A lone tryptophan, set on a strand among hydrophobic side chains and polar loops, marks this binding site on a DUF4176 domain-containing protein from Bacillales. The binder is a nanobody of 125 residues. All structures and outcomes here come from computation, and none from experiment.

The target sequence: MNEQFQSRSIDKGNDLLPIGTVLKIDGVEPFIMIYGRKQNQVDGDGKMWDYVGCPYPQGHLSTNTNLFFQHEDIAEVVFKGFETEGELAFRKELDRLLATKDV

The starting nanobody: QVQLVETGGGLVQPGGSLRLSCTASGFTFDEYAMNWVRQAPGKGLEWLSGINGDGFIKYYADSVKGRFTISRDNAKNTLYLQMNSLQPDDTAVYFCAKDKYNGFPLGTIDALDIWGQGTQVTVSS

Predicted complex (target, then binder):
Amino acid sequence: MNEQFQSRSIDKGNDLLPIGTVLKIDGVEPFIMIYGRKQNQVDGDGKMWDYVGCPYPQGHLSTNTNLFFQHEDIAEVVFKGFETEGELAFRKELDRLLATKDV
Amino acid sequence: QVQLVETGGGLVQPGGSLRLSCTASGFTFDEYAMNWVRQAPGKGLEWLSGINGDGFIKYYADSVKGRFTISRDNAKNTLYLQMNSLQPDDTAVYFCAKDKYNGFPLGTIDALDIWGQGTQVTVSS
Repeated sequence: MNEQFQSRSIDKGNDLLPIGTVLKIDGVEPFIMIYGRKQNQVDGDGKMWDYVGCPYPQGHLSTNTNLFFQHEDIAEVVFKGFETEGELAFRKELDRLLATKDV
Repeated sequence: QVQLVETGGGLVQPGGSLRLSCTASGFTFDEYAMNWVRQAPGKGLEWLSGINGDGFIKYYADSVKGRFTISRDNAKNTLYLQMNSLQPDDTAVYFCAKDKYNGFPLGTIDALDIWGQGTQVTVSS
């Protein structure tokens, strides 16, 4: 009964989440969908953000619809984005590039 | 000239409501997240709420969640804070502030580069 009417809780894990993931951040309205990863803000201080998201279901309406956040900010994954071999390969490439930047 | 001007403060009874406004000029308002911050007498700054450029993402501190509502009208370059169920602890100077980032970073006052002069809210019997 209750499972029919509740979002399933998905462990966010320690790995970067795929594009299209829908999630909840405590204190933030609404649900957020990931559409970018490992991004700097324009005119920012060079801080690297794990994710760029947009409101769900509204989506990316303009450059002003975005939210920058870190993996640890995620309270709940509502829907994990589509994972292909290409997604998994790109995720590894992002990790590799950022490891060399940090060094 | 970049400017933020808050209005709507005043004296209210406990349990009452106020709506604060913040009119912006001198920058492209809809490109930036906007925030409300307060400073109670003898206290530090407390971040209360933020809203992204188009108004669809809103963030609230636990202390005001459910009682305060942030909104913006980009056609009027105006930020709002609707404050309900006010209590004496809400007595403070309330500031609006512009985020220096083009997006909406979670949750710090360190990112706020342009501040208004503030408006006094006093909640007392």

Numbering runs sequentially along each chain and follows no antibody scheme. At the start, the binder's CDR2 lies against the target's Gly27 to Pro30 loop and reaches Pro55 and Leu61, while both CDR1 and CDR2 hydrogen-bond to target Asn64. CDR3 meets the target's Gln41 to Asp45 loop, Trp49 and the strand carrying Leu67 and Phe68.

What does K58R do in CDR2? The mutant ranks about the same as the starting design, which is kept. Lys58 makes a backbone-to-backbone hydrogen bond with target Glu29, and arginine preserves it while adding a salt bridge to the same residue. The charge pair may bring little because water competes for both partners.

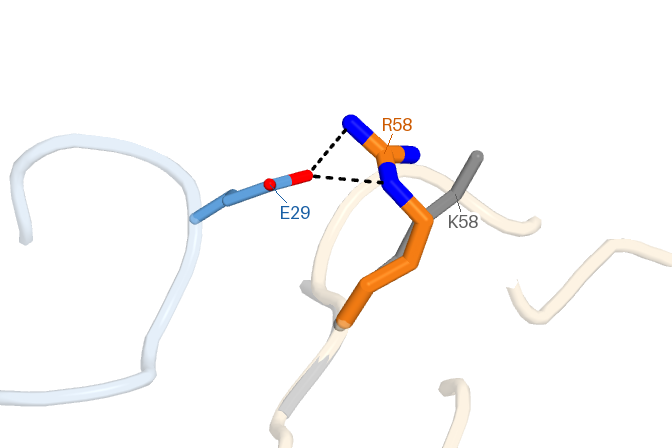
K58R beside target Glu29, with the old side chain in gray, the new one in orange and the target in blue. In every panel, a dashed line is a polar contact in that particular model; the text goes by what most predictions agree on, which may be fewer bonds.

How does the CDR3 pair Y101D/L106I fare? It ranks level with the start, and neither substitution is carried forward. Tyr101 rests against target Gln41 and Gly44 and hydrogen-bonds to Asp45, whereas aspartate gives this up and puts a negative charge near target Asp43. Ile106 keeps the leucine's contacts with target Ile25, Leu67, Phe69 and Asp73, adding a backbone bond to Phe68. A loss and a gain may cancel, but the pair cannot establish that.

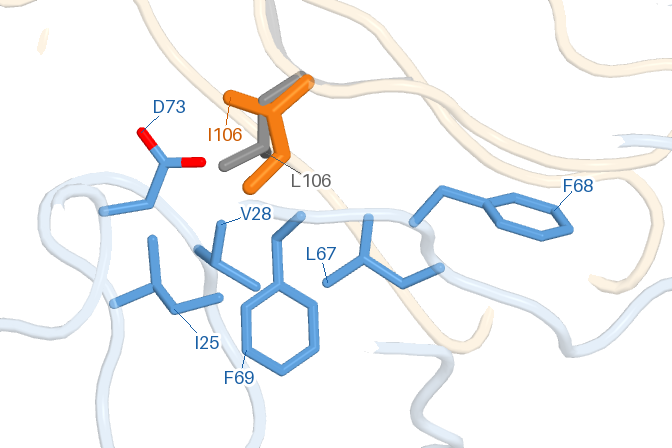
L106I among target Ile25, Val28, Leu67, Phe68, Phe69 and Asp73.

What happens when G103N adds a side chain in CDR3? The ranking hardly moves, so glycine stays. Gly103 only grazes target Gln41, Asn66 and Phe68. Asparagine lies against target Asn66 and hydrogen-bonds to it and to the backbone of Thr63. Meanwhile, binder Phe104 loses its packing with target Leu67, and binder Leu106 with target Ile25 and Asp73, which may offset the new polar bonds.

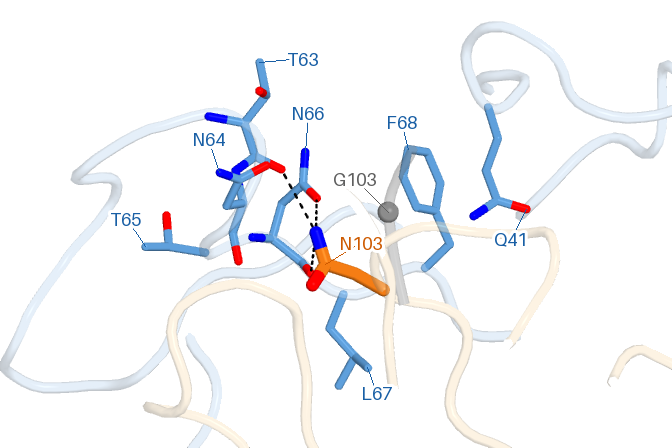
G103N with target Gln41 and the stretch from Thr63 to Phe68.

Where does I57Y, in CDR2, leave the design? It ranks worse, and isoleucine is retained. Ile57 sits in a hydrophobic patch formed by target Pro30, Ile32, Pro55 and Leu67. The mutant has no reliably predicted binding arrangement, so its contacts cannot be read. Plausibly, a long ring with a polar tip fits poorly in a space suited to a compact aliphatic group.

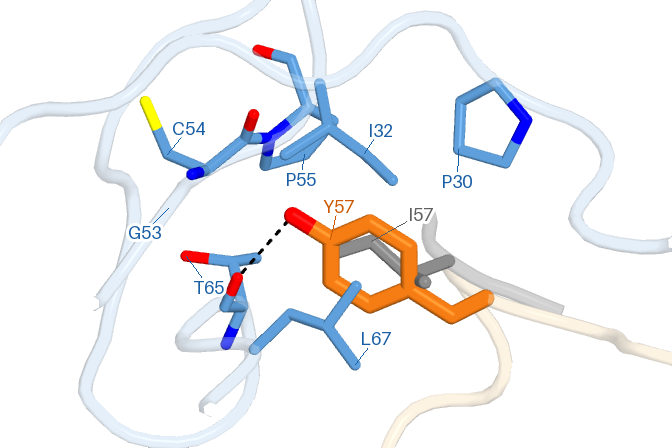
I57Y with target residues including Pro30, Ile32, Pro55 and Leu67.

And I57A at the same position? This mutant ranks far worse than the start and is dropped. It too cannot be placed on the target with confidence. A single methyl group would be expected to leave much of the hydrophobic patch uncovered. Together with the tyrosine result, this suggests that the patch needs a nonpolar side chain of about isoleucine's size and shape.

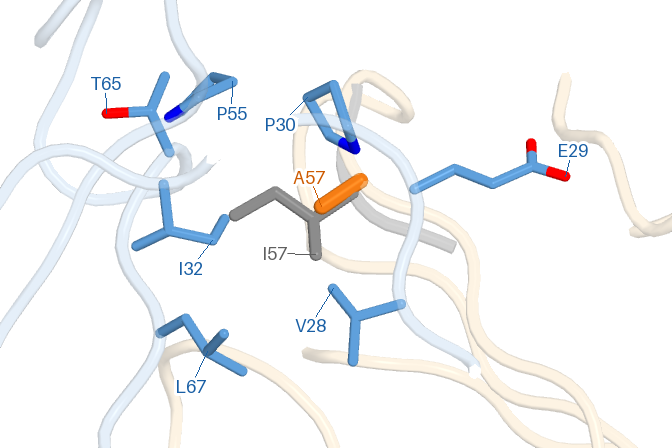
I57A laid onto the earlier design's pose, near target Pro30, Ile32, Pro55 and Leu67.

What comes of D30E in CDR1? The design ranks much as before, and Asp30 stays. Either residue hydrogen-bonds to target Asn64 through its own backbone, so lengthening the acidic side chain by one carbon probably has little to act on.

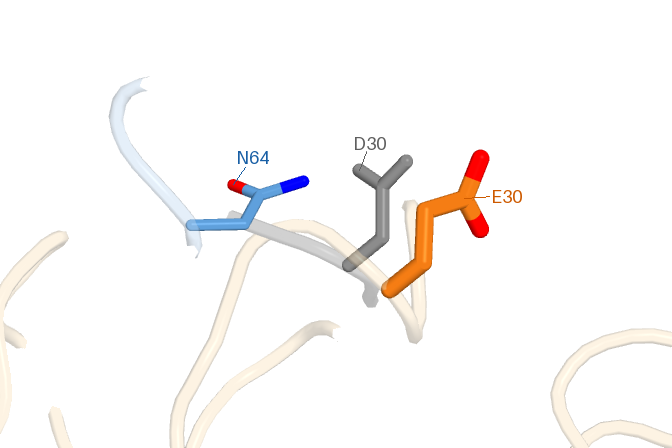
D30E next to target Asn64.

How does N102T in CDR3 compare? It ranks better and becomes the best design so far. Asn102 only brushes target Asn64 and Asn66, while the backbone of Thr102 hydrogen-bonds to target Gln41. Next door, binder Tyr101 trades its Gln41 contact and Asp45 hydrogen bond for packing against target Asp43 and Asp45, and the binder's framework Tyr60 gains contact with target Glu29. Threonine may help CDR3 settle against the loop that carries Gln41.

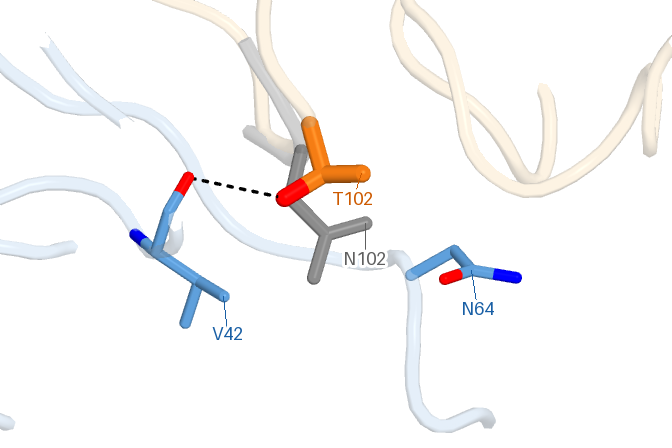
N102T with target Val42 and Asn64.

What is the effect of Y59F in CDR2? The mutant ranks alongside the best design so far and is not adopted. Both rings lie against target Gly27 and Val28, although binder Tyr60 loses its new contact with target Glu29. The ring seems to supply the packing here, with little contribution from the hydroxyl.

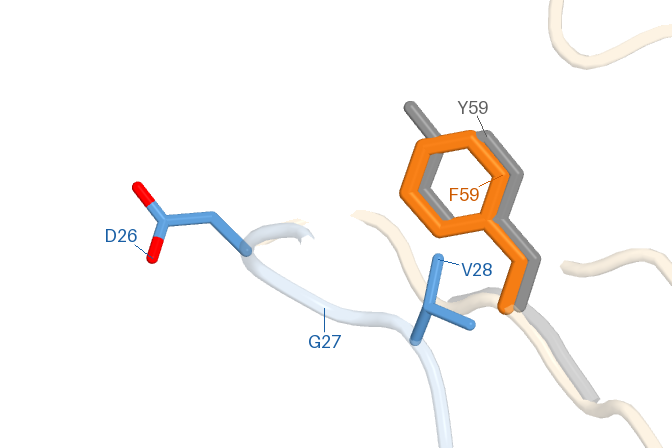
Y59F beside target Asp26, Gly27 and Val28.

What follows from P105I in CDR3? The design ranks better, and the substitution joins N102T in the best design so far. Proline and isoleucine both lean on target Trp49. Elsewhere, contacts are only lost: binder Ile57 with target Leu67, binder Tyr60 with target Glu29, and a backbone bond from binder Leu106 to target Phe68. These changes do not explain the gain, though isoleucine may cover the indole ring more fully or free the loop from proline's constraint.

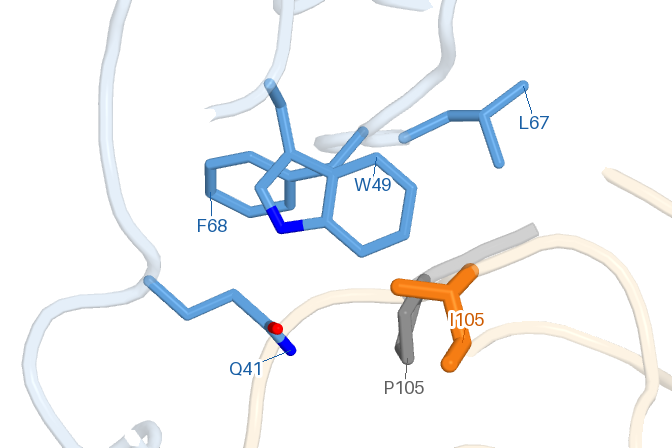
P105I with target Gln41, Trp49, Leu67 and Phe68.

Back at position 102, how does T102L do? There is no real change in rank, so threonine remains. In the best design so far, Thr102 bonds through its backbone to target Gln41 and Asp43, and through its hydroxyl to Asp43. Leucine keeps the backbone bonds and replaces the hydroxyl bond with packing against Asp43, suggesting that the hydroxyl is dispensable.

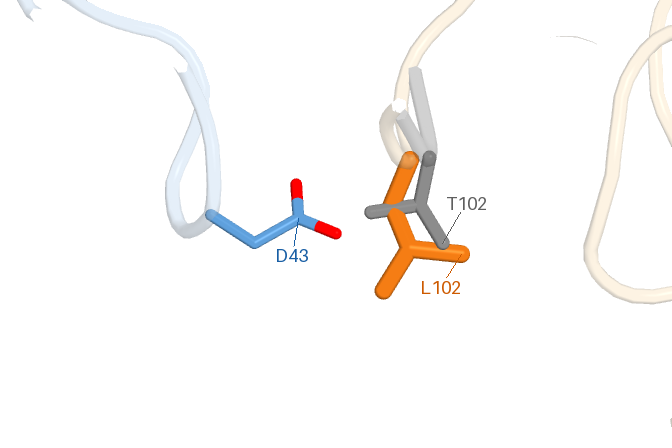
T102L beside target Asp43.

What about T102I? It also ranks about the same and is set aside. Isoleucine loses threonine's bonds to target Gln41 and Asp43 and only skims Gln41 and Val42. The backbone of binder Gly103 picks up a bond to target Gln41, however, so the loop may compensate by using the neighboring residue.

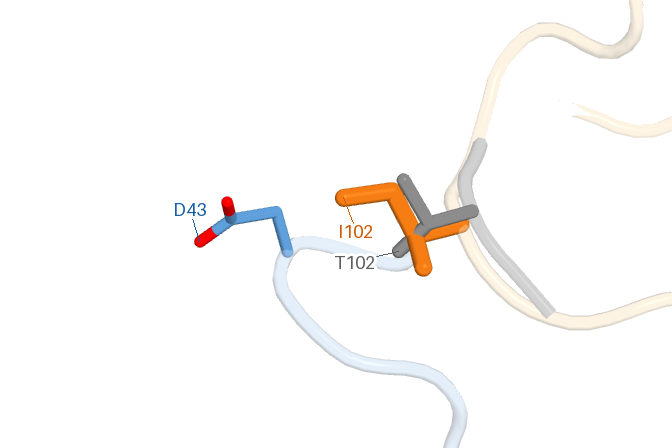
T102I beside target Asp43.

How does the design respond to Y101N in CDR3? It ranks worse, and Tyr101 is kept. The tyrosine lies across target Asp43 and Gly44, whereas asparagine touches Gln41 and hydrogen-bonds to the Gly44 backbone. Binder Thr102 loses its backbone bond to target Gln41 and its side-chain bond to Asp43, and binder Asp54 loses packing with target Asn64. The ring may brace its neighbor. The earlier aspartate here showed no net cost, but it came with L106I and before Thr102 was present.

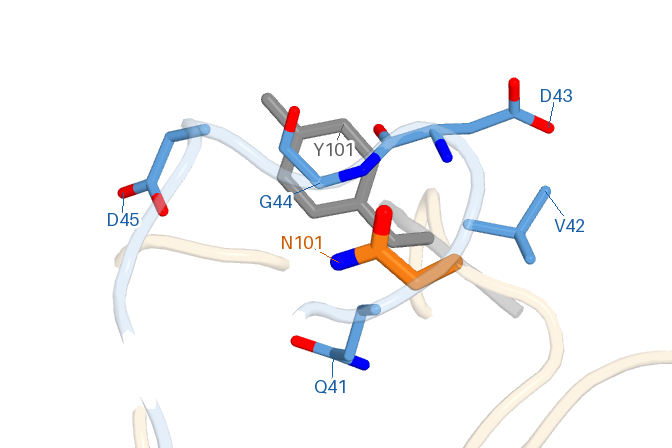
Y101N along the target loop from Gln41 to Asp45.

Where does F104I, in the middle of CDR3, rank? Far worse than the best design so far, which is unchanged. Like phenylalanine, isoleucine makes backbone bonds to target Asn66 and Phe68 and contacts Leu67, so the local contacts do not explain the drop. Farther off, binder Asp54, Ile57 and Thr102 lose contacts with target Asn64, Ile32 and Asp43 respectively, while binder Ile105 gains target Gln41 and binder Leu106 gains target Val28. A flat ring may seat the loop in a way that a branched chain cannot.

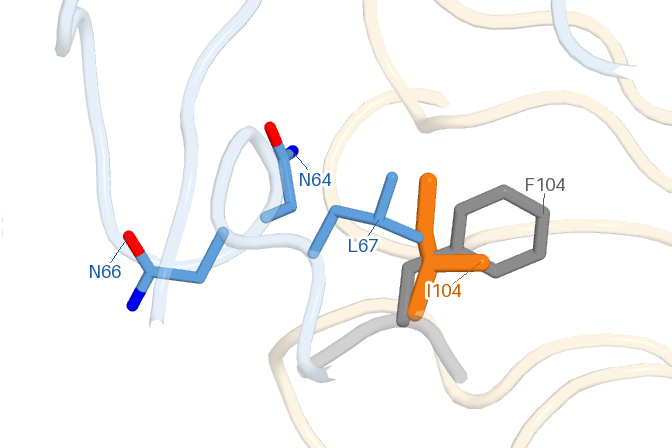
F104I with target Asn64, Asn66 and Leu67.

And what does F104E do there? This mutant ranks far worse as well and is discarded. Glutamate touches target Trp49 but gives up the backbone bonds to Asn66 and Phe68 and the packing against Leu67. Binder Thr102 also loses its bond to target Gln41. A carboxylate is costly to shield from water and probably suits this hydrophobic surface poorly.

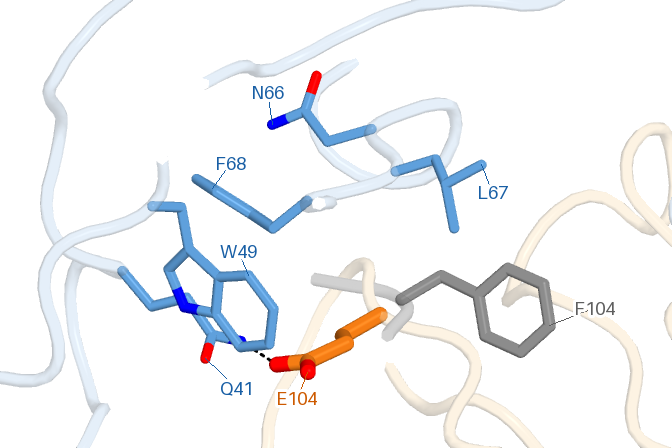
F104E among target Gln41, Trp49, Asn66, Leu67 and Phe68.

What does G103L bring to CDR3? It ranks far worse, so Gly103 stays. Leucine presses against target Gln41 and Phe68, which glycine scarcely reaches, but backbone bonds disappear between binder Thr102 and target Gln41 and between binder Phe104 and target Asn66. Asparagine was tolerated here in the starting design, so glycine is not strictly required. More likely, a bulky nonpolar group displaces the neighboring backbone.

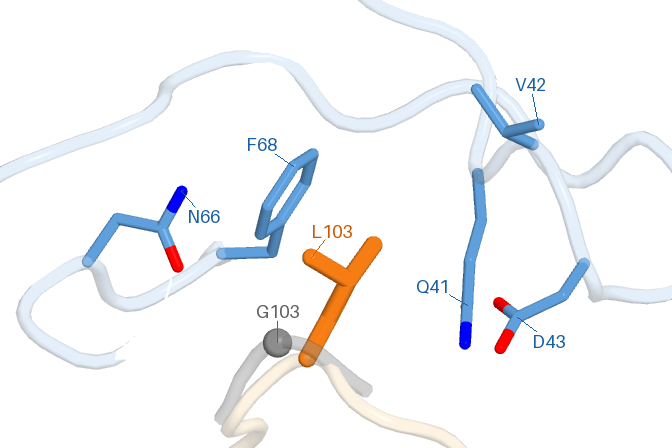
G103L with target Gln41, Val42, Asp43, Asn66 and Phe68.

How does E31N/N52D, spanning CDR1 and CDR2, turn out? The mutant ranks better, and both substitutions enter the best design so far. Position 31 hardly meets target Asn64 before or after. Asn52 hydrogen-bonds to the Asn64 backbone, while Asp52 has only glancing contact with target Asn64 and Thr65. The gains appear nearby: binder Asp54 forms hydrogen bonds to target Ser62 and Asn64, and binder Phe56 exchanges target Pro55 for Thr65. CDR2 may sit more snugly, but neither substitution can be credited alone.

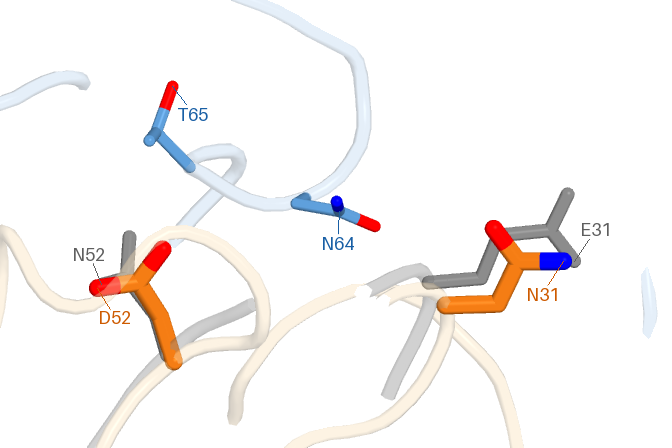
E31N/N52D near target Asn64 and Thr65.

What is the result of T102N/F104H in CDR3? The pair ranks worse and is not kept. Asn102 retains the backbone bond to target Gln41 but leaves Asp43 to bond with Thr63 and Asn64. His104 preserves phenylalanine's backbone bonds and its contact with target Leu67, while binder Tyr101 loses touch with target Asp45. The cost could come from a looser hold on the acidic loop, from the smaller and more polar ring, or from both.

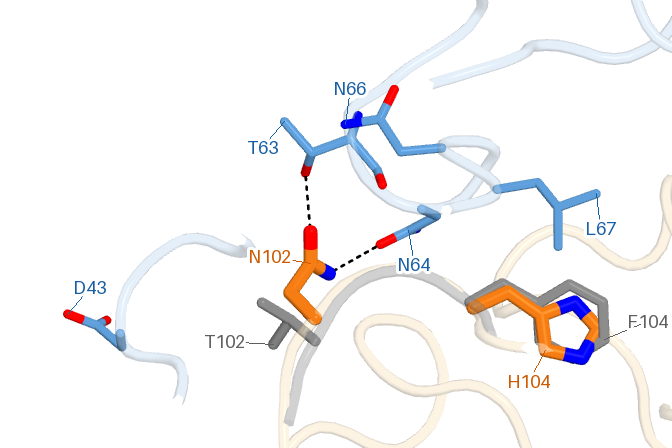
T102N/F104H with target Asp43, Thr63, Asn64, Asn66 and Leu67.

The best design overall carries E31N/N52D/N102T/P105I. It ranks far better than the start, and its interface is predicted with confidence.

Its sequence: QVQLVETGGGLVQPGGSLRLSCTASGFTFDNYAMNWVRQAPGKGLEWLSGIDGDGFIKYYADSVKGRFTISRDNAKNTLYLQMNSLQPDDTAVYFCAKDKYTGFILGTIDALDIWGQGTQVTVSS

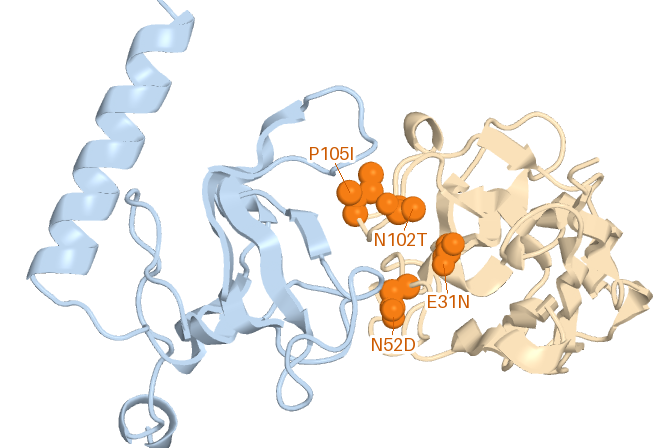
The final complex, with the target in pale blue, the binder in pale orange and the side chains that differ from the start as orange spheres.

Against this target, the predictions favor well-fitted hydrophobic side chains surrounded by backbone hydrogen bonds. Binder position 57 does best with isoleucine against target Ile32 and Pro55, and position 104 with phenylalanine against target Leu67, its backbone paired with Asn66 and Phe68. Beside target Trp49, isoleucine is preferred to proline at binder position 105. Along the target's Gln41 to Asp45 loop, the favored binder residues are tyrosine at 101 and threonine at 102, where leucine and isoleucine serve about equally. Binder Asn31 and Asp52 are favored as a pair, with Asp54 bonding to target Ser62 and Asn64.

Conservative substitutions at binder positions 30, 58 and 59 make little difference. The predictions argue against a tiny or large aromatic side chain at 57, asparagine at 101, leucine at 103, and a branched aliphatic or acidic residue at 104. They also show no benefit from an added salt bridge at 58 or from added contacts at 103, so each new contact is best weighed against what the rest of the interface gives up.